# Reading a minibinder's interface with a UPF0102 protein

The target is AQF98_18285, a UPF0102 family protein from Bacteroidota. Its binding site spans several strands, their neighbouring loops and one face of a helix.

Target sequence: MALHNDLGLEGEKIAKGYLEQRGYEILEENWAFGKAEIDLIAYSHKKLIFVEVKTRSNISFGMPEDFVDLAKQKQMEIAANEYIELMDHQGEIRFDIVAIVFDKQNKYTINHIEDAFWPY

Starting minibinder, 75 residues long: MRRRRKRGPAAARAFDAIADEFLARLEAMPNPSQGEITELLRGAVKALRANGLDFDDAVELVLILRERLEELRRR

Predicted structure:
């Protein structure tokens, strides 16, 4: 049961729960470095996974997919590199999108796009 | 929840001591900024590394510290 006063905050909660149910460990929420920000940082199968959560109503129909634009990708890369250094991670990384689309009845669908973009 | 890892008794004591120290530091911070939290985490990871502990230990410690931070902010 969710009270929806802010779709973005509720979408991030839904995305966190979705990932946790699939065995991801959530290390950070809203992690920032300077002006760069990552919505969720998860750990699964020896990978650091940097997640952008996109939350929309069905009124926002018109975007064929929930890709992250290049400016946001660069910001996420900056924040991710700092976190990789912070944690001294030598293993694989991955950038994902979790899209949450709400309808008018507060029902939603989840589209988890693994490996949605590559910063190199 | 916290993952169980095989550690020798000395490594387990080192992990627990570092976790206790950084939990105490976190609890002493009045409304820490994101930058203060990041530096706390950096210090904690450096302490683990100085004691021969690895990335999986860092993951466990970050989870512990983040859980405590959420608890403190709910108050």
């Amino acid at each position: 049961m969710a009270l929806h006063n802010d779709l973005g905050l509720e979408g991030e909660k839904i995305a966190k729960g979705y990932l946790e149910q699939r065995g991801y460990e959530i290390l950070e929420e809203n992690w920032a470095f300077g002006k760069a920000e990552i919505d969720l940082i998860a750990y699964s199968h020896k990978k650091l996974i940097f997640v952008e959560v996109k939350t929309r109503s069905n009124i926002s129909f018109g975007m064929p997919e929930d890709f992250v634009d290049l400016a946001k990708q660069k910001q996420m890369e900056i924040a991710a590199n700092e976190y990789i250094e912070l944690m001294d991670h030598q293993g694989e990384i991955r950038f994902d999108i979790v899209a949450i689309v709400f309808d008018k009845q507060n029902k939603y669908t989840i589209n988890h796009i693994e490996d949605a973009f590559w910063p190199y | 929840m916290r993952r169980r890892r095989k550690r020798g008794p000395a490594a387990a004591r080192a992990f627990d001591a570092i976790a206790d120290e950084f939990l105490a530091r976190l609890e002493a911070m009045p409304n820490p900024s994101q930058g203060e939290i990041t530096e706390l985490l950096r210090g904690a990871v450096k302490a683990l590394r100085a004691n021969g502990l690895d990335f999986d230990d860092a993951v466990e410690l970050v989870l512990i510290l983040r859980e405590r931070l959420e608890e403190l902010r709910r108050r």

All structures and binding effects here are predictions rather than measurements, and they may be mistaken. Each trial makes one or more swaps in the incumbent, the best binder so far, and is compared with it.

## The edge beside the target's strands

The first trial, p.Glu70Trp, leaves predicted binding essentially unchanged. Glu70, in the binder's third helix, forms a salt bridge with target Lys16 but also sits near the like-charged target Glu29. Tryptophan finds no lasting partner, and binder Val62 loses touch with target Leu27. Removing an attraction and a repulsion together may roughly cancel out. The starting design remains the incumbent.

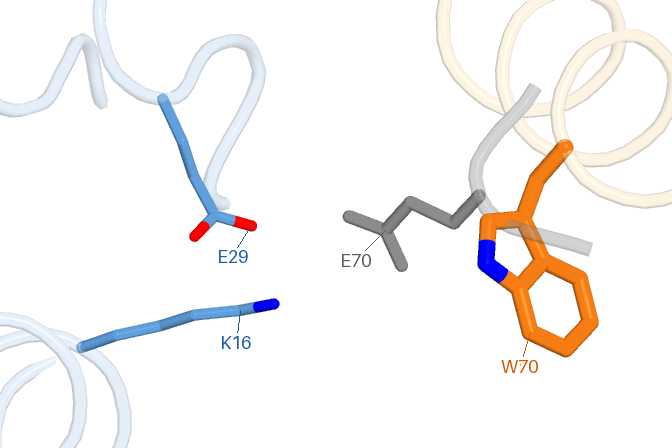
The p.Glu70Trp swap beside target Lys16 and Glu29, with the old side chain gray, the new one orange and target residues blue. These views use one predicted model apiece and draw its polar contacts as dashes; only those that persist from model to model count as bonds in the text.

With p.Pro9Gly + p.Leu41Gln, predicted affinity rises sharply. Position 9, in the first helix, has no steady target contact before or after. In the second helix, Leu41 rests against target Leu86, whereas glutamine hydrogen-bonds to target Glu28. Binder Gln34 also gains a hydrogen bond to the backbone of target Ala32, and binder Thr38 settles against Leu86. The second helix may be better seated, though neither swap can be credited alone. Both carry forward.

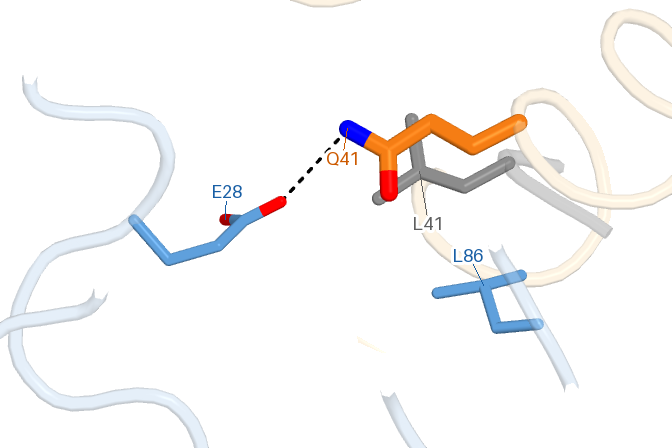
The p.Leu41Gln swap with target Glu28 and Leu86.

The p.Arg66Trp variant is expected to be a much weaker binder. From the third helix, Arg66 forms salt bridges with target Glu28 and Glu29, lies against target Leu27 and hydrogen-bonds to its backbone. A bulky, neutral ring cannot pair with those acids, which may explain why the variant cannot be placed reliably on the target. Arg66 stays.

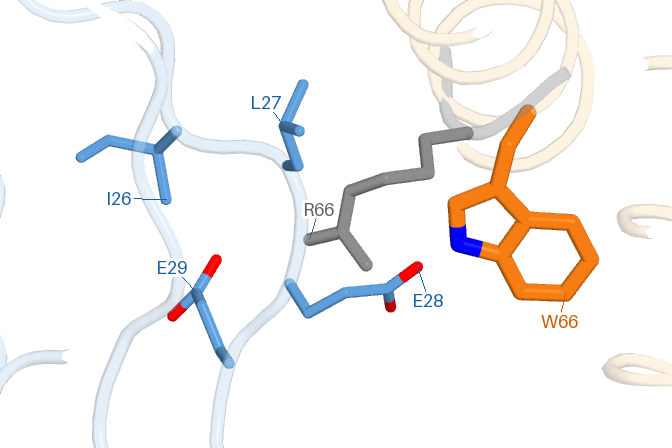
The p.Arg66Trp variant laid onto the incumbent's pose, near target Ile26, Leu27, Glu28 and Glu29.

## The start and middle of the third helix

Swapping in p.Asp56Arg is predicted to impair binding severely. Binder Asp56 hydrogen-bonds to target Tyr43 and pairs with the positive target Lys46. Arginine pairs with target Glu25 instead, and the contacts recently gained by binder Gln34, Thr38 and Gln41 disappear. The charge reversal seems to disturb the fit well beyond its own position, and it is dropped.

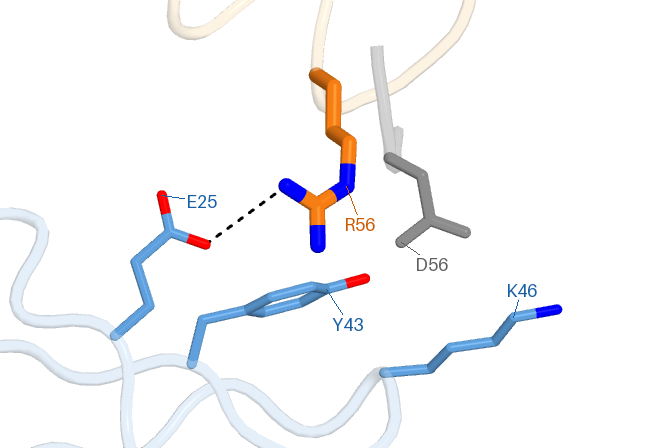
The p.Asp56Arg swap among target Glu25, Tyr43 and Lys46.

For p.Phe55Glu, predicted binding is improved. The binder's phenylalanine touches target Tyr43, Leu48, Met87 and His89. Glutamate keeps only Tyr43 and His89 but adds a hydrogen bond to the histidine. That bond, or a flexible chain fitting more easily than a rigid ring, may outweigh the lost nonpolar contact. Glu55 joins the incumbent.

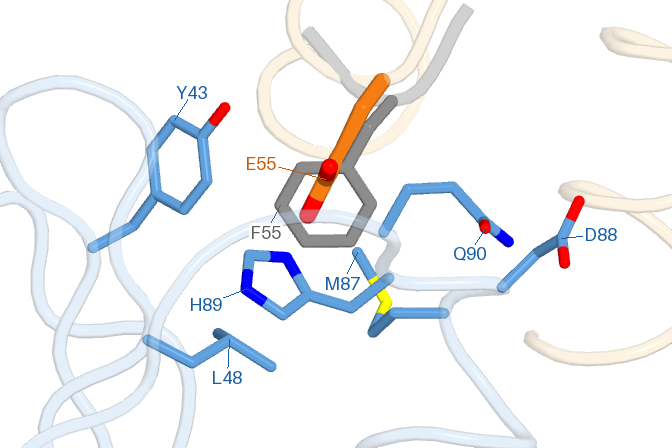
The p.Phe55Glu swap with target Tyr43, Leu48, Met87 and His89.

Under p.Leu63Ser, predicted affinity falls. Binder Leu63 lies across target Glu25 and Leu27, while serine offers just a hydrogen bond to Glu25. A small polar group probably cannot replace leucine's cover of this strand, so Leu63 is kept.

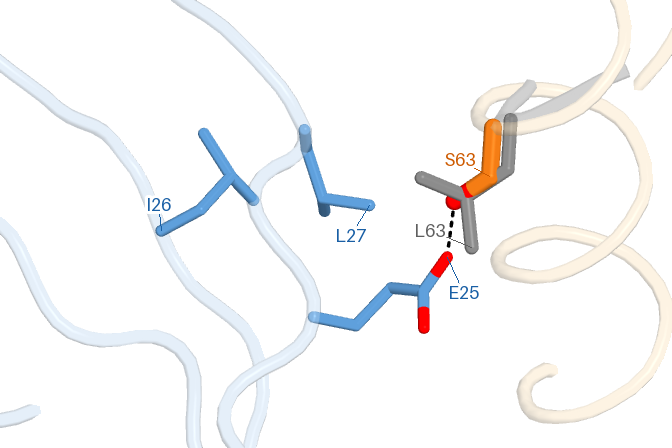
The p.Leu63Ser swap next to target Glu25, Ile26 and Leu27.

## Along the second helix

The pair p.Arg49Leu + p.Ala58Glu is inferior by the score. Leucine still touches target Asp88 but cannot reproduce the salt bridge of binder Arg49. Position 58, in the third helix, only grazes target Met87 as either alanine or glutamate. The lost charge pair is a plausible cause, but the trial does not separate the swaps, and neither is kept.

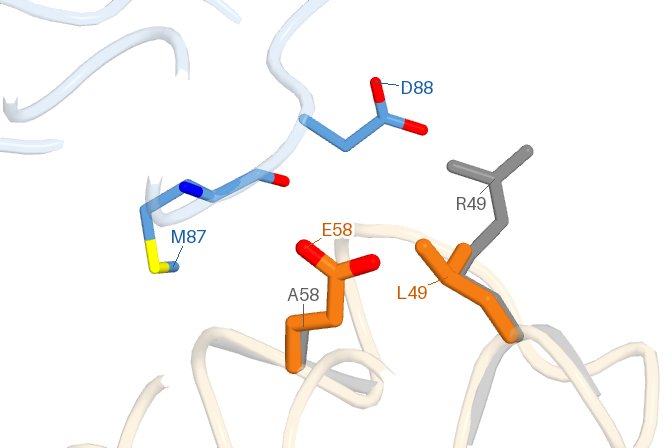
The p.Arg49Leu + p.Ala58Glu swaps near target Met87 and Asp88.

With p.Arg42Leu, predicted binding is greatly reduced. Binder Arg42 does double duty on the target's helix, pairing with Glu82 and leaning on Leu86. The leucine variant has no dependable modelled placement, so its contacts are unknown. Nonpolar bulk without the charge appears insufficient, and the arginine remains.

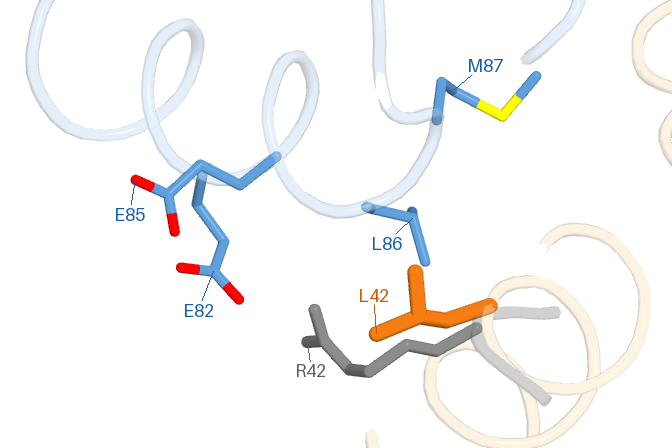
The p.Arg42Leu variant superimposed on the incumbent's pose, with target Glu82, Glu85, Leu86 and Met87.

The p.Gln34Arg swap is expected to give a weaker binder. At the start of the second helix, Gln34 nestles against target Trp31 and Ala32 and hydrogen-bonds to the Ala32 backbone. Arginine bonds to the backbone of target Asn30 instead, and binder Val62 leaves target Leu27. The longer side chain may be unable to settle where glutamine does. The incumbent stands.

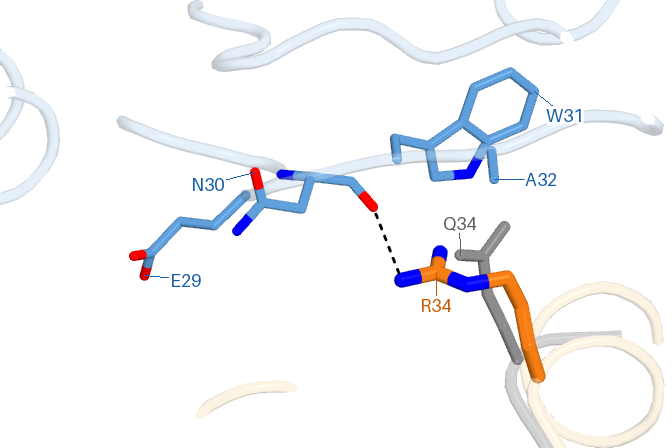
The p.Gln34Arg swap beside target Asn30, Trp31 and Ala32.

Combining p.Gln41Arg + p.Val45Met makes predicted affinity fall steeply. Arginine lies against target Glu28 and replaces glutamine's hydrogen bond with a salt bridge. Methionine keeps valine's contact with target Met87 and also reaches target Leu86. These contacts look favorable and do not explain the result. Both swaps are discarded.

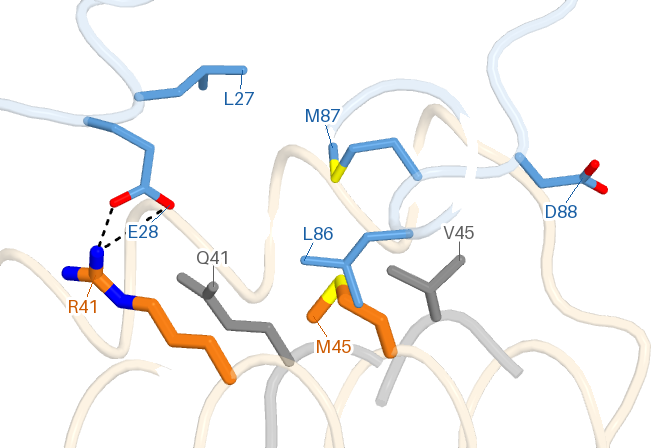
The p.Gln41Arg + p.Val45Met swaps with target Glu28, Leu86 and Met87.

The p.Thr38Val + p.Arg49Glu variant is far inferior by the score. Binder Thr38 sits against target Leu86, whereas valine merely brushes that residue and target Trp31. Glu49 puts a negative charge beside target Asp88, where arginine makes a salt bridge, and binder Val62 loses target Leu27. Repulsion probably contributes, although each swap's share is unknown. Neither carries forward.

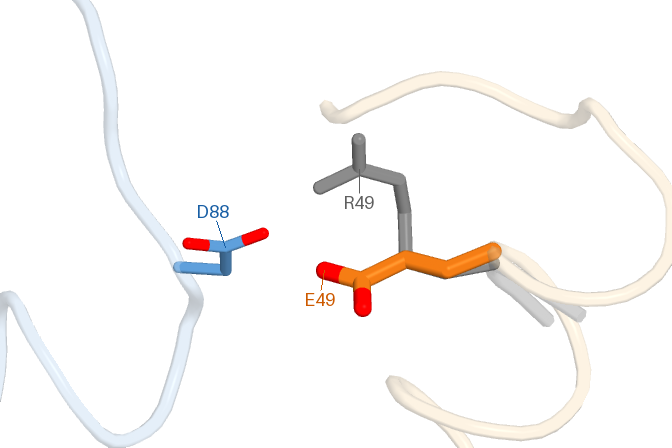
The p.Arg49Glu swap facing target Asp88.

## The two ends of the interface

Introducing p.Glu55Gly is predicted to impair binding heavily. Glycine has no side chain to reach target Tyr43 and His89, so both the packing and the hydrogen bond vanish. It may also loosen the start of the binder's third helix. The incumbent keeps Glu55.

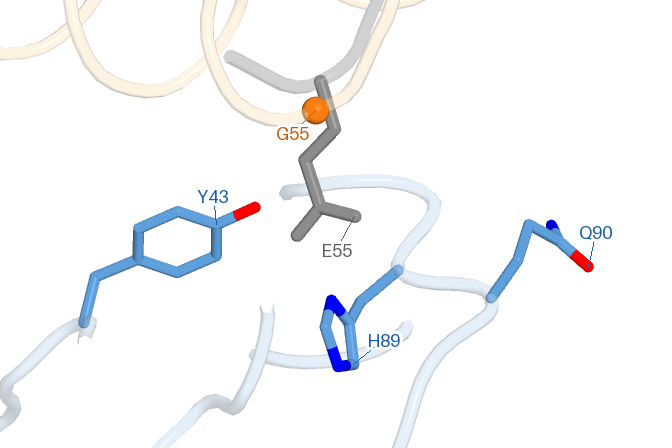
The p.Glu55Gly swap with target Tyr43, His89 and Gln90.

After p.Gln34Glu, predicted binding is sharply reduced, and the variant's position on the target is uncertain. Glutamate has nearly glutamine's shape, but it is charged and lacks the amide's hydrogen-bond donor. It may therefore lose the bond to the backbone of target Ala32 while bringing negative charge toward an already acidic stretch. The swap is set aside.

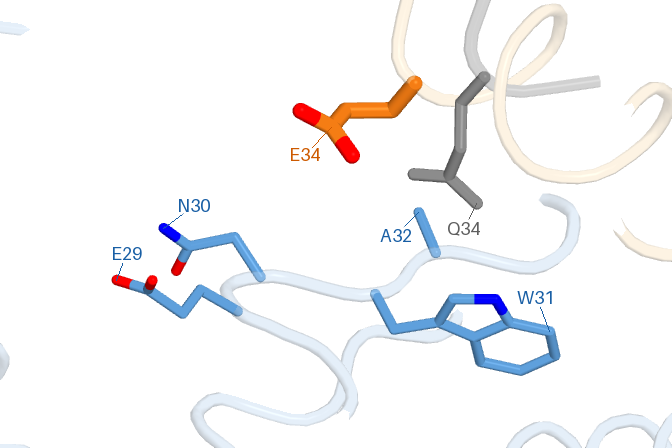
The p.Gln34Glu swap near target Glu29, Asn30, Trp31 and Ala32.

At the same position, p.Gln34Tyr is expected to make a much weaker binder. Tyrosine preserves glutamine's contacts with target Trp31 and Ala32 and adds a hydrogen bond to Trp31, so the local picture does not explain the drop. Farther off, binder Val62 loses target Leu27, and binder Arg66 loses its salt bridge with target Glu29. Accommodating the ring may shift the binder. Gln34 stays.

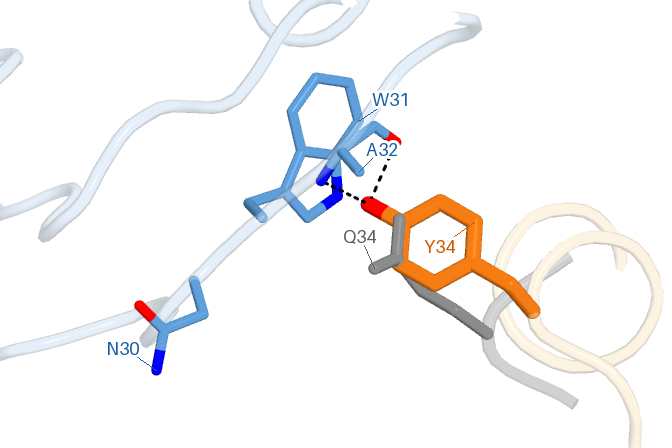
The p.Gln34Tyr swap against target Asn30, Trp31 and Ala32.

With p.Glu55Met, predicted affinity rises. Methionine gives up the hydrogen bond to target His89 but touches target Leu48 and Met87 as well as Tyr43 and His89. Binder Arg49 also gains a hydrogen bond to the Met87 backbone. Phenylalanine reaches the same residues as methionine yet ranks below glutamate, suggesting that this patch rewards nonpolar contact most when it comes from a flexible chain. Met55 enters the incumbent.

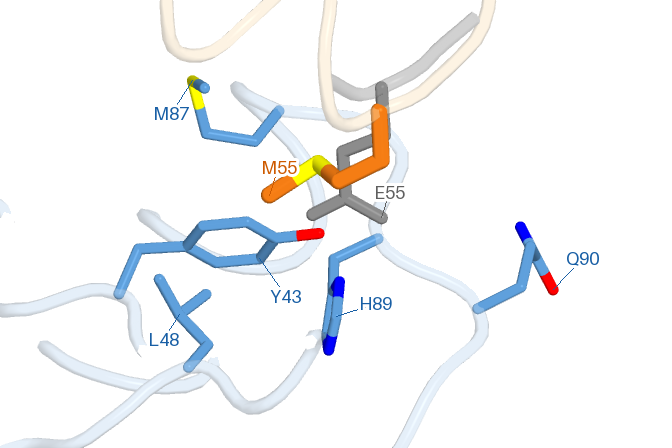
The p.Glu55Met swap among target Tyr43, Leu48, Met87 and His89.

The combination p.Asn31Asp + p.Met55Glu is inferior by the score. Binder position 31 lies in a loop and holds no steady target contact in either form. Glutamate at 55 regains its hydrogen bond to target His89 but lets go of target Leu48 and Met87. Binder Arg49 loses its bond to the Met87 backbone, and binder Gln34 sits less snugly against target Ala32. Given the previous trial, the return to glutamate could account for the decline. Neither swap is kept.

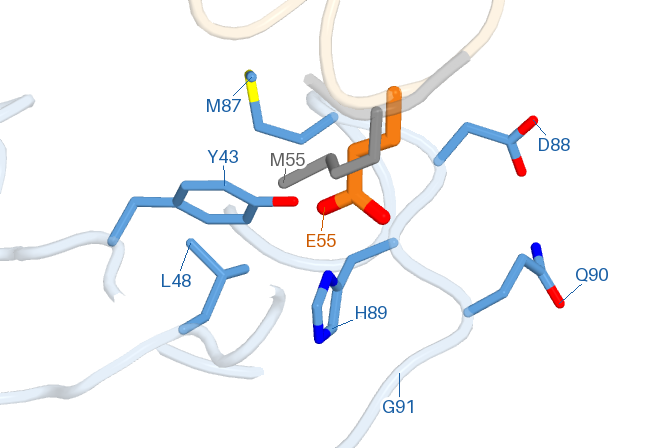
The p.Met55Glu swap with target Tyr43, Leu48, Met87 and His89.

For p.Arg49Phe, predicted affinity falls a long way. In the incumbent, Arg49 rests on target Asp88, forms a salt bridge with it and hydrogen-bonds to the backbones of target Met87 and Asp88. Phenylalanine retains only the packing against Asp88, which suggests that the polar interactions matter most here. Arg49 is retained.

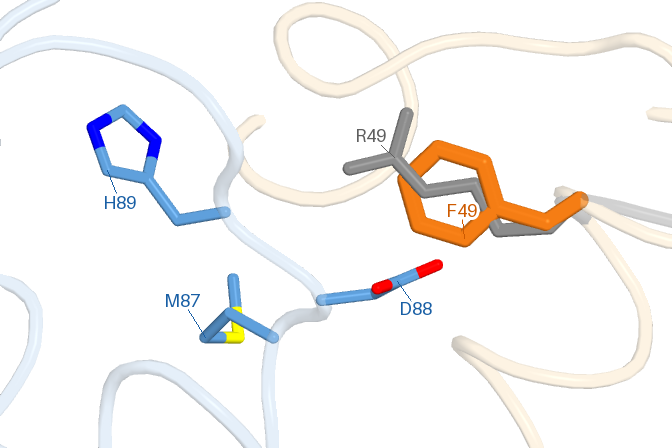
The p.Arg49Phe swap beside target Met87, Asp88 and His89.

## The whole interface

The best design of the series carries p.Pro9Gly + p.Leu41Gln + p.Phe55Met. It is expected to be a much stronger binder than the start, and its interface is modelled with confidence.

Final sequence: MRRRRKRGGAAARAFDAIADEFLARLEAMPNPSQGEITELQRGAVKALRANGLDMDDAVELVLILRERLEELRRR

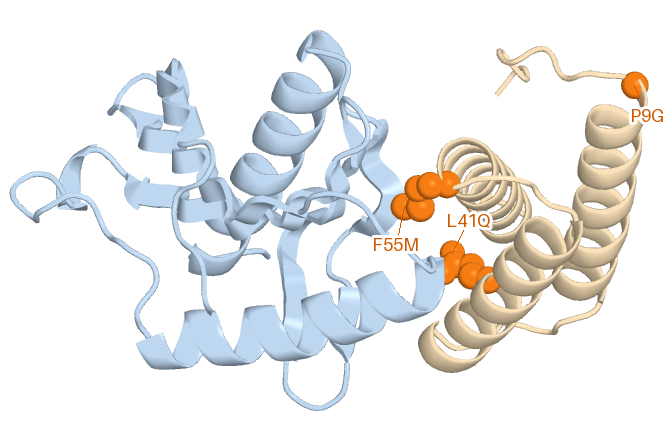
The final complex, with the target pale blue, the binder pale orange and side chains that differ from the start as orange spheres.

The predictions favor a binder that covers the target's nonpolar residues and matches the charges around them. Binder Arg42, Arg49 and Arg66 meet target Glu82, Asp88 and Glu28 respectively, while binder Asp56 meets target Lys46 and Tyr43. Binder Leu63 and Val59 cover target Leu27, and binder Thr38, Val45 and Val62 cover target Leu86 and Met87, though of these packing residues only Leu63 is tested alone.

At one end, binder position 55 does best with a long, flexible side chain, methionine above glutamate. At the other, position 34 does best with glutamine, whose neutral amide bonds to the target's backbone. Gln41 belongs to a favored pair of swaps but has no steady contact in the final model, so its role is uncertain.

The predictions argue against replacing the interface arginines with nonpolar or acidic residues, reversing the charge at 56, shrinking the side chain to glycine at 55 or serine at 63, and putting charge or a ring at 34. They favor preserving the fit across both contacting helices over gaining a local bond at its expense.